The target is a four-helix bundle copper-binding protein from Micrococcales, or possibly one domain of it. Its sequence: MLTSSGNAGIPATIRSWAMPSVFRHTSPGYHELVCAPHRPSCAPHHRMKEQYMHTVEQMLDTYPKDLGGIDRAKLTECIQACFECAQTCTACADACLSEDKVADLTQCIRANLDCADICTTTGSALSRHTGYDANVTRALLEACATACTSCGDSCEQHASMHEHCRICAEACRRCERACRELISSLT

The site was a helical surface rich in charged side chains. The binder was a nanobody (VHH), starting from this sequence: QVQLQESGGGLVQAGGSLRLSCTYSGQTDFIRYMGWFRQAPGKERETVATIRLKNGNTQYADAVKGRFTISRDNAKDTVYLEMNSLKPEDTAVYYCASGFLSLRESDMDNWGQGTQVTVSS

Predicted complex (target, then binder):
Amino acid sequence: MLTSSGNAGIPATIRSWAMPSVFRHTSPGYHELVCAPHRPSCAPHHRMKEQYMHTVEQMLDTYPKDLGGIDRAKLTECIQACFECAQTCTACADACLSEDKVADLTQCIRANLDCADICTTTGSALSRHTGYDANVTRALLEACATACTSCGDSCEQHASMHEHCRICAEACRRCERACRELISSLT
Amino acid sequence: QVQLQESGGGLVQAGGSLRLSCTYSGQTDFIRYMGWFRQAPGKERETVATIRLKNGNTQYADAVKGRFTISRDNAKDTVYLEMNSLKPEDTAVYYCASGFLSLRESDMDNWGQGTQVTVSS
């Protein structure tokens, strides 16, 4: 028999994780380092950005070799959009399976599953830089953009009836744009 | 970048009709959605009508449904707003906008400078 006496401290731990001035700040570090409002010493925005940078950006910043002339902002956005789209598409496919009229959603489910797979692969390949092969990278980005277009179009057809389809369509649009913008920046 | 140019605004009597045009140019591969938005004096900007460029599907604000028609002419890179049965409450600056992420006003990436529509009673 397990006794759980004395471990009620969990709430305090949870409180400390959310402790950044929840009432004034929706996320830690957005506005804390405020000093004289119009002075250069209030450039806490630089430090705040580093505190809340997505790990994608942190991994690029700490990469042990020169990443060359690739557009860092577009690369960061594309990696983030790919993984978010992959998660959203796999969740949307499953949500579609649970709808009463699932038979009307079979093509949408298939498009979501394909898009999730392609976006996962693309995000993973974009996160790697050893032995970079521009031809492979461009081919993946083109496939991912195409998959996101098809999936976005399919989900949009159902967006008025199923909120998860609307959310997924928008994630696909973000990822499609990110892929095409990154492609355009490749020399 | 995407450039948008509106035209066709003016003064019109209540019950009358007007046609707005919006010509788009530049990086048009990054335009999926377009729309007309309006802002009356002292009011927040609001959606009037939107269109998906690929398939022509449209959406309208309740206040203009049945009176306004958004349409496209892909050969001329132009989107139109046909406004019929105009009412004084339709008086506003009308803006054309384009976007890629969604039809929502907050996701529009590029905006025209606006054209005044005035409907006199």

Numbering runs sequentially along each chain rather than by an antibody scheme, so residues above 121 always belong to the target. The site included acidic D153, E156, E170, E176 and E181, and basic R166, R173, R174, R177 and R180. Every structure and outcome here came from computation, not from an assay. Each design was built on the best one so far, called the working design, and compared with it.

N57R left predicted affinity about the same. The binder's N57, in CDR2, had no steady target contact, and the arginine only grazed E156 in a shifted pose. No salt bridge formed, and the change was not kept.

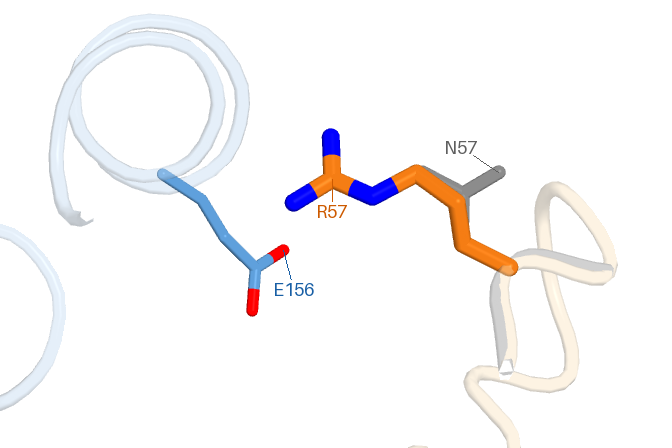
N57R near target E156, with the old binder laid onto the new pose; in close-ups the old side chain is gray, the new one orange and target residues blue. Each close-up shows one of several predicted models, with close polar atoms joined by dashes; the description keeps to bonds found in a majority of the models.

With Y33D/F100E, predicted affinity fell sharply. Y33 in CDR1 had hydrogen-bonded to E156 and R173, while F100 in CDR3 had rested against R173, E176 and R177. No reliable pose emerged. Trading both rings for acids probably removed packing and brought negative charge toward E156 and E176.

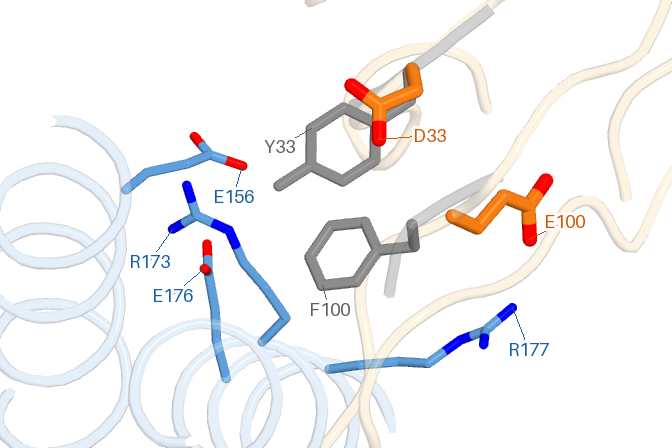
Y33D/F100E laid onto the earlier pose, with target E156, R173, E176 and R177.

R32P/K54I was predicted to be harmful. R32 in CDR1 had formed salt bridges with D153 and E176, and K54 in CDR2 another with D153. Proline kept only packing against R173, and isoleucine lay against D153 and E156. The pose moved, and Y33 lost its hydrogen bond to R173. New hydrogen bonds from the binder's N55 and N57 apparently did not make up for these losses.

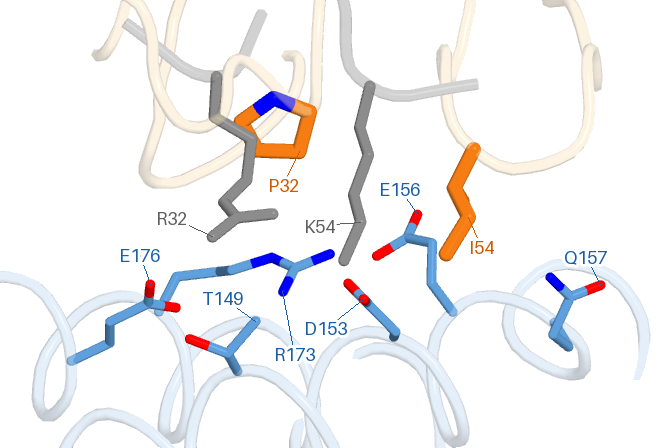
R32P/K54I with target D153, E156, R173 and E176.

The predicted effect of L101V/D109Y, both in CDR3, was negative. L101 had contacted R173, R174 and R177, whereas the shorter valine touched E170 but no longer reached R177. Tyrosine replaced the D109 salt bridge to R177 with a hydrogen bond and packing, and the Y33 bond to R173 disappeared. Either change could have been responsible.

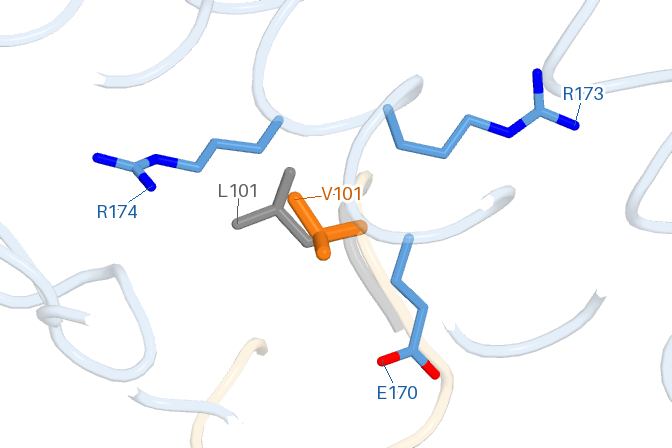
L101V with target E170, R173 and R174, the old binder laid onto the new pose.

F100S/R104F brought a large drop in predicted affinity. Serine removed the ring beside R173, E176 and R177, and phenylalanine could not make the salt bridge that R104, in CDR3, had formed with E170. The complex could not be modelled with confidence. Any relief from removing a positive charge near R166 was presumably outweighed.

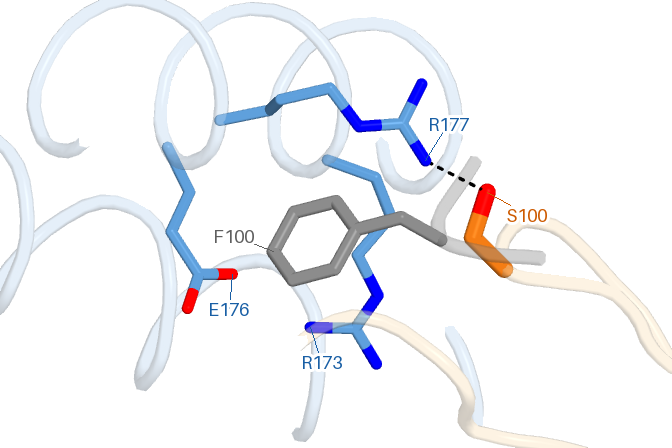
F100S with target R173, E176 and R177.

F30K/R32D was predicted to be very harmful. F30 in CDR1 had lain against R177, R180 and E181, and R32 had paired with D153 and E176. No dependable pose was found, but on the earlier geometry the changes would put lysine beside two arginines and aspartate beside two acids, suggesting repulsion at both places.

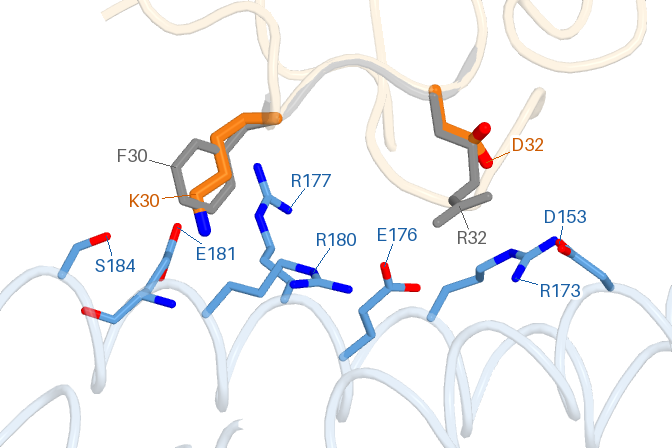
F30K/R32D laid onto the earlier pose, with target D153, E176, R177 and R180.

Predicted affinity rose with L101I, which became the working design. Isoleucine kept the leucine's contacts with R173, R174 and R177 and added one with E170. Arginine and glutamate have carbon stems that a nonpolar side chain can lie against, and the branching of isoleucine may have fitted them better at the same size.

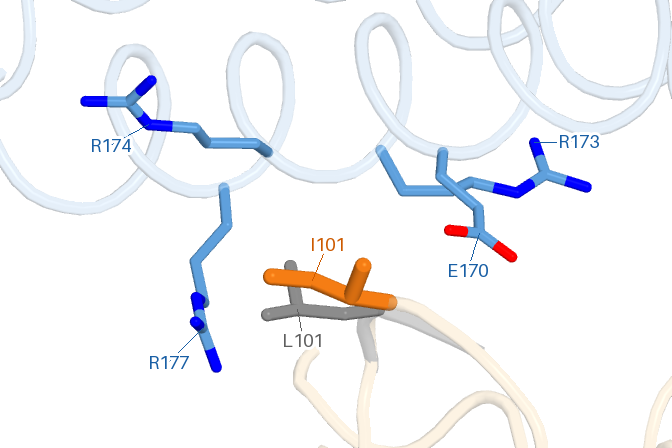
L101I with target E170, R173, R174 and R177.

D109E made no real predicted difference and was not kept. The longer acid preserved the salt bridge to R177. The binder's I101 lost touch with E170 at no evident cost, so that contact alone probably did not explain the benefit of isoleucine.

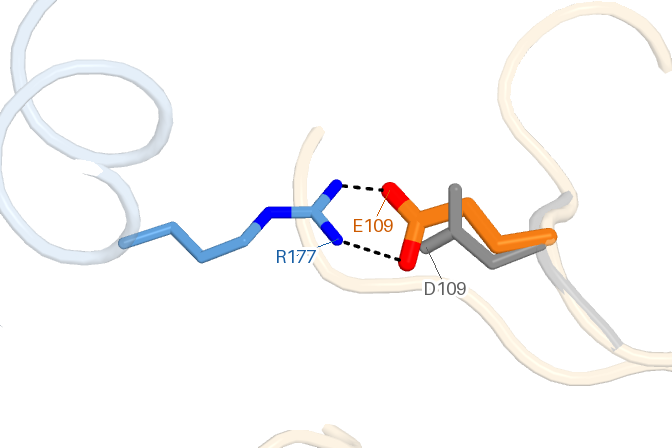
D109E with target R177, the old binder laid onto the new pose.

For R32K/R52F the predicted effect was positive, and both changes entered the working design. Lysine kept the salt bridge to E176 and the packing on R173, but gave up D153. In CDR2, phenylalanine exchanged the R52 salt bridge with E156 for packing across D153 and E156, and K54 also settled against D153. Elsewhere, F30 lost contact with R177 and E181, and I101 with E170. Better packing around the two acids may have outweighed the lost ion pairs, though neither change was tested alone.

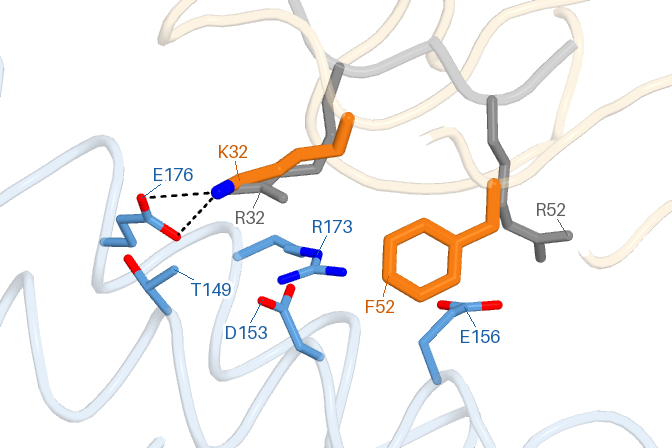
R32K/R52F with target D153, E156, R173 and E176.

Y33L/F100H lowered predicted affinity steeply. Leucine could not make the tyrosine's hydrogen bonds to E156 and R173, and histidine offered R173, E176 and R177 a smaller, more polar ring. The pose was too uncertain to read new contacts from. The pair added no acid, which suggests that the original side chains mattered in their own right at one or both positions.

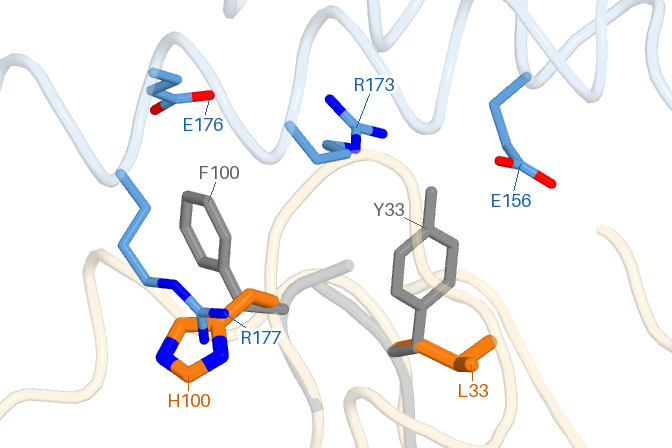
Y33L/F100H laid onto the earlier pose, with target E156, R173, E176 and R177.

N55S was predicted to be harmless, but brought no gain and was set aside. The CDR2 asparagine had only brushed Q157, and serine made no lasting contact, as might be expected at the rim of an interface.

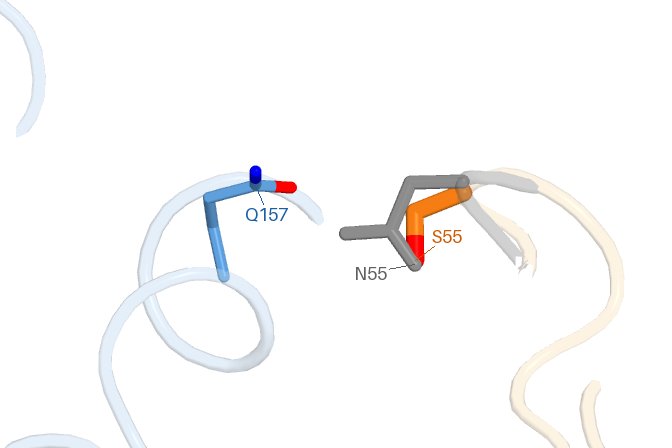
N55S near target Q157.

Under F30I/F100L, predicted affinity fell a long way. Isoleucine lost the F30 contact with R180, and leucine held only R177 of the three residues F100 had covered. The binder's D29 gained a salt bridge to R180 and Y33 packed against R173, without rescuing the design. Both replacements were hydrophobic, so the size or flat shape of a ring probably mattered at one position at least.

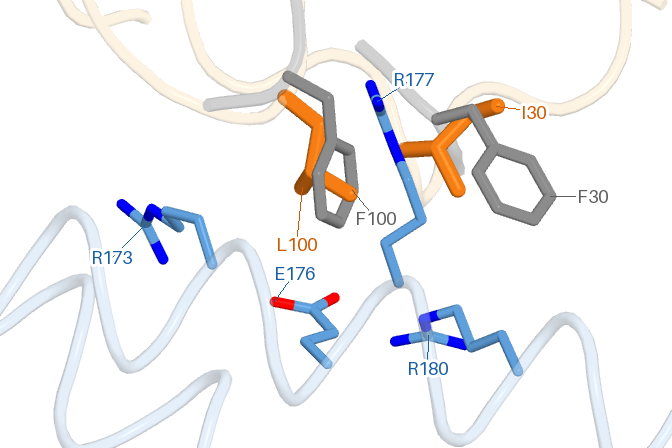
F30I/F100L with target R173, E176, R177 and R180.

N57T/R104K was neutral in the prediction, and the working design stayed as it was. Threonine lost a marginal contact with Q157. Lysine, like the arginine before it, paired with E170 while sitting near R166, so either positive side chain seemed to serve. F30 regained R177 and I101 regained E170, to no clear effect.

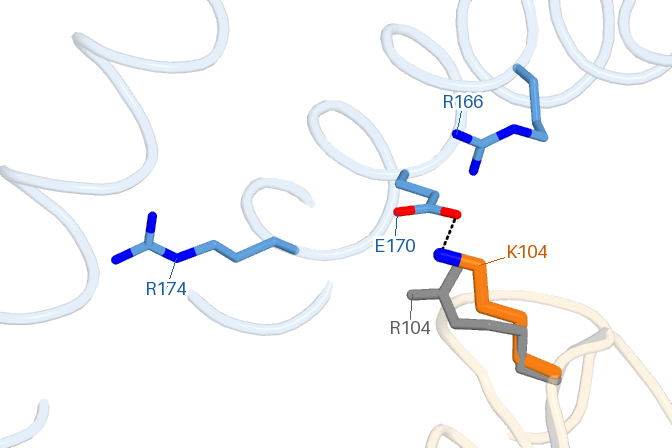
R104K with target R166, E170 and R174.

F52D/I101G had a strongly negative predicted effect. Aspartate put a like charge beside E156 where the ring had covered D153 and E156. Glycine, with no side chain, gave up the packing against three arginines and only skimmed E170 and R173. The pose shifted, plausibly because both ends of the contact had been disturbed at once.

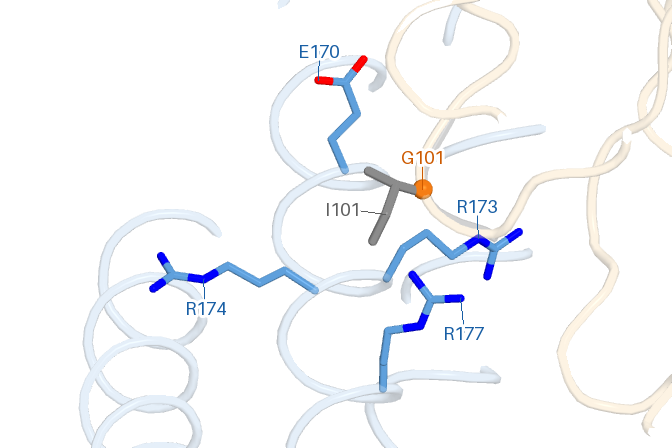
I101G with target E170, R173, R174 and R177.

F30W/N55S was predicted to be helpful and became the working design. Tryptophan spanned R177 and R180, where phenylalanine had touched only R180. The binder's D29 gained a backbone hydrogen bond to R180, although K32 also came near that positive charge. S55 again made no steady contact. Since N55S alone had been neutral, the gain most likely came from tryptophan, whose broad ring suits arginine side chains.

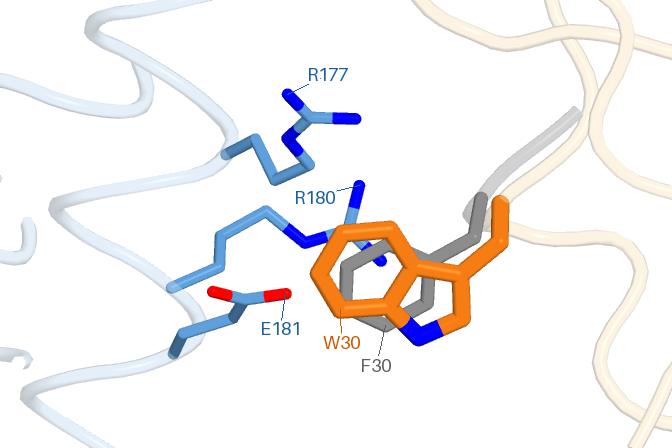
F30W with target R177, R180 and E181.

W30F/I101F cut predicted affinity severely. F30 still touched R177 and R180, and F101 kept R173, R174 and R177 while also reaching the target's A12. However, the D29 hydrogen bond to R180 was lost, as was the packing of the binder's S102 against E170. The contacts explain little of so large a fall. Reverting position 30 probably cost something, and a ring at 101 may have been too bulky.

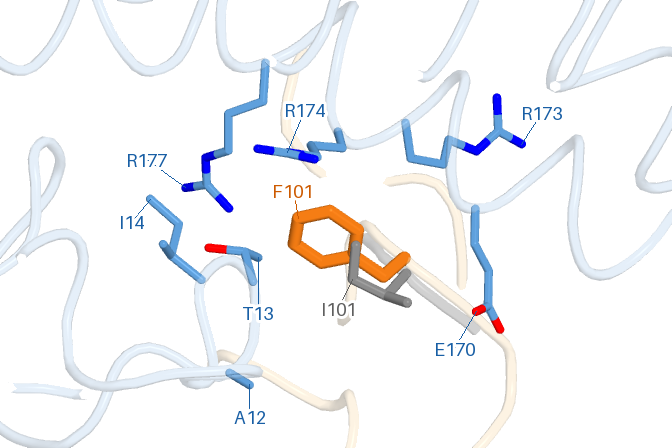
I101F with target A12, E170, R173, R174 and R177, the old binder laid onto the new pose.

The best design overall carried F30W/R32K/R52F/N55S/L101I. Its interface was modelled with confidence, and its predicted affinity was far above that of the start. Its sequence: QVQLQESGGGLVQAGGSLRLSCTYSGQTDWIKYMGWFRQAPGKERETVATIFLKSGNTQYADAVKGRFTISRDNAKDTVYLEMNSLKPEDTAVYYCASGFISLRESDMDNWGQGTQVTVSS

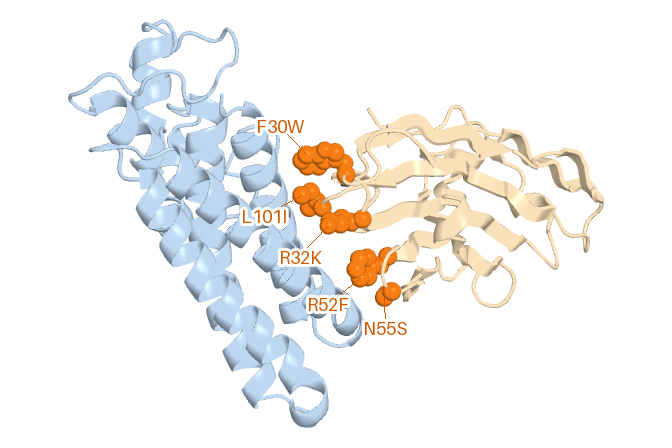
The final complex, with the target pale blue, the binder pale orange and side chains that differ from the start as orange spheres.

On this charged target, the predictions favored nonpolar packing against long side chains, supported by well-placed ion pairs. At the center they favored binder F100 against R173, E176 and R177, isoleucine at 101 against R173, R174 and R177, and Y33 hydrogen-bonding to E156 and R173. On the flanks they favored tryptophan at 30 across R177 and R180, and phenylalanine at 52, introduced together with K32, over D153 and E156. The best design kept positive charges at 32 for E176, at 54 for D153 and at 104 for E170. Arginine or lysine served at 104, and either acid at 109, while 55 and 57 tolerated the changes tried.

The predictions argued against replacing Y33 or F100, placing like charges together at 30, 32 or 52, and making 101 smaller or aromatic. Those warnings all came from paired changes, so the share of each residue remains uncertain.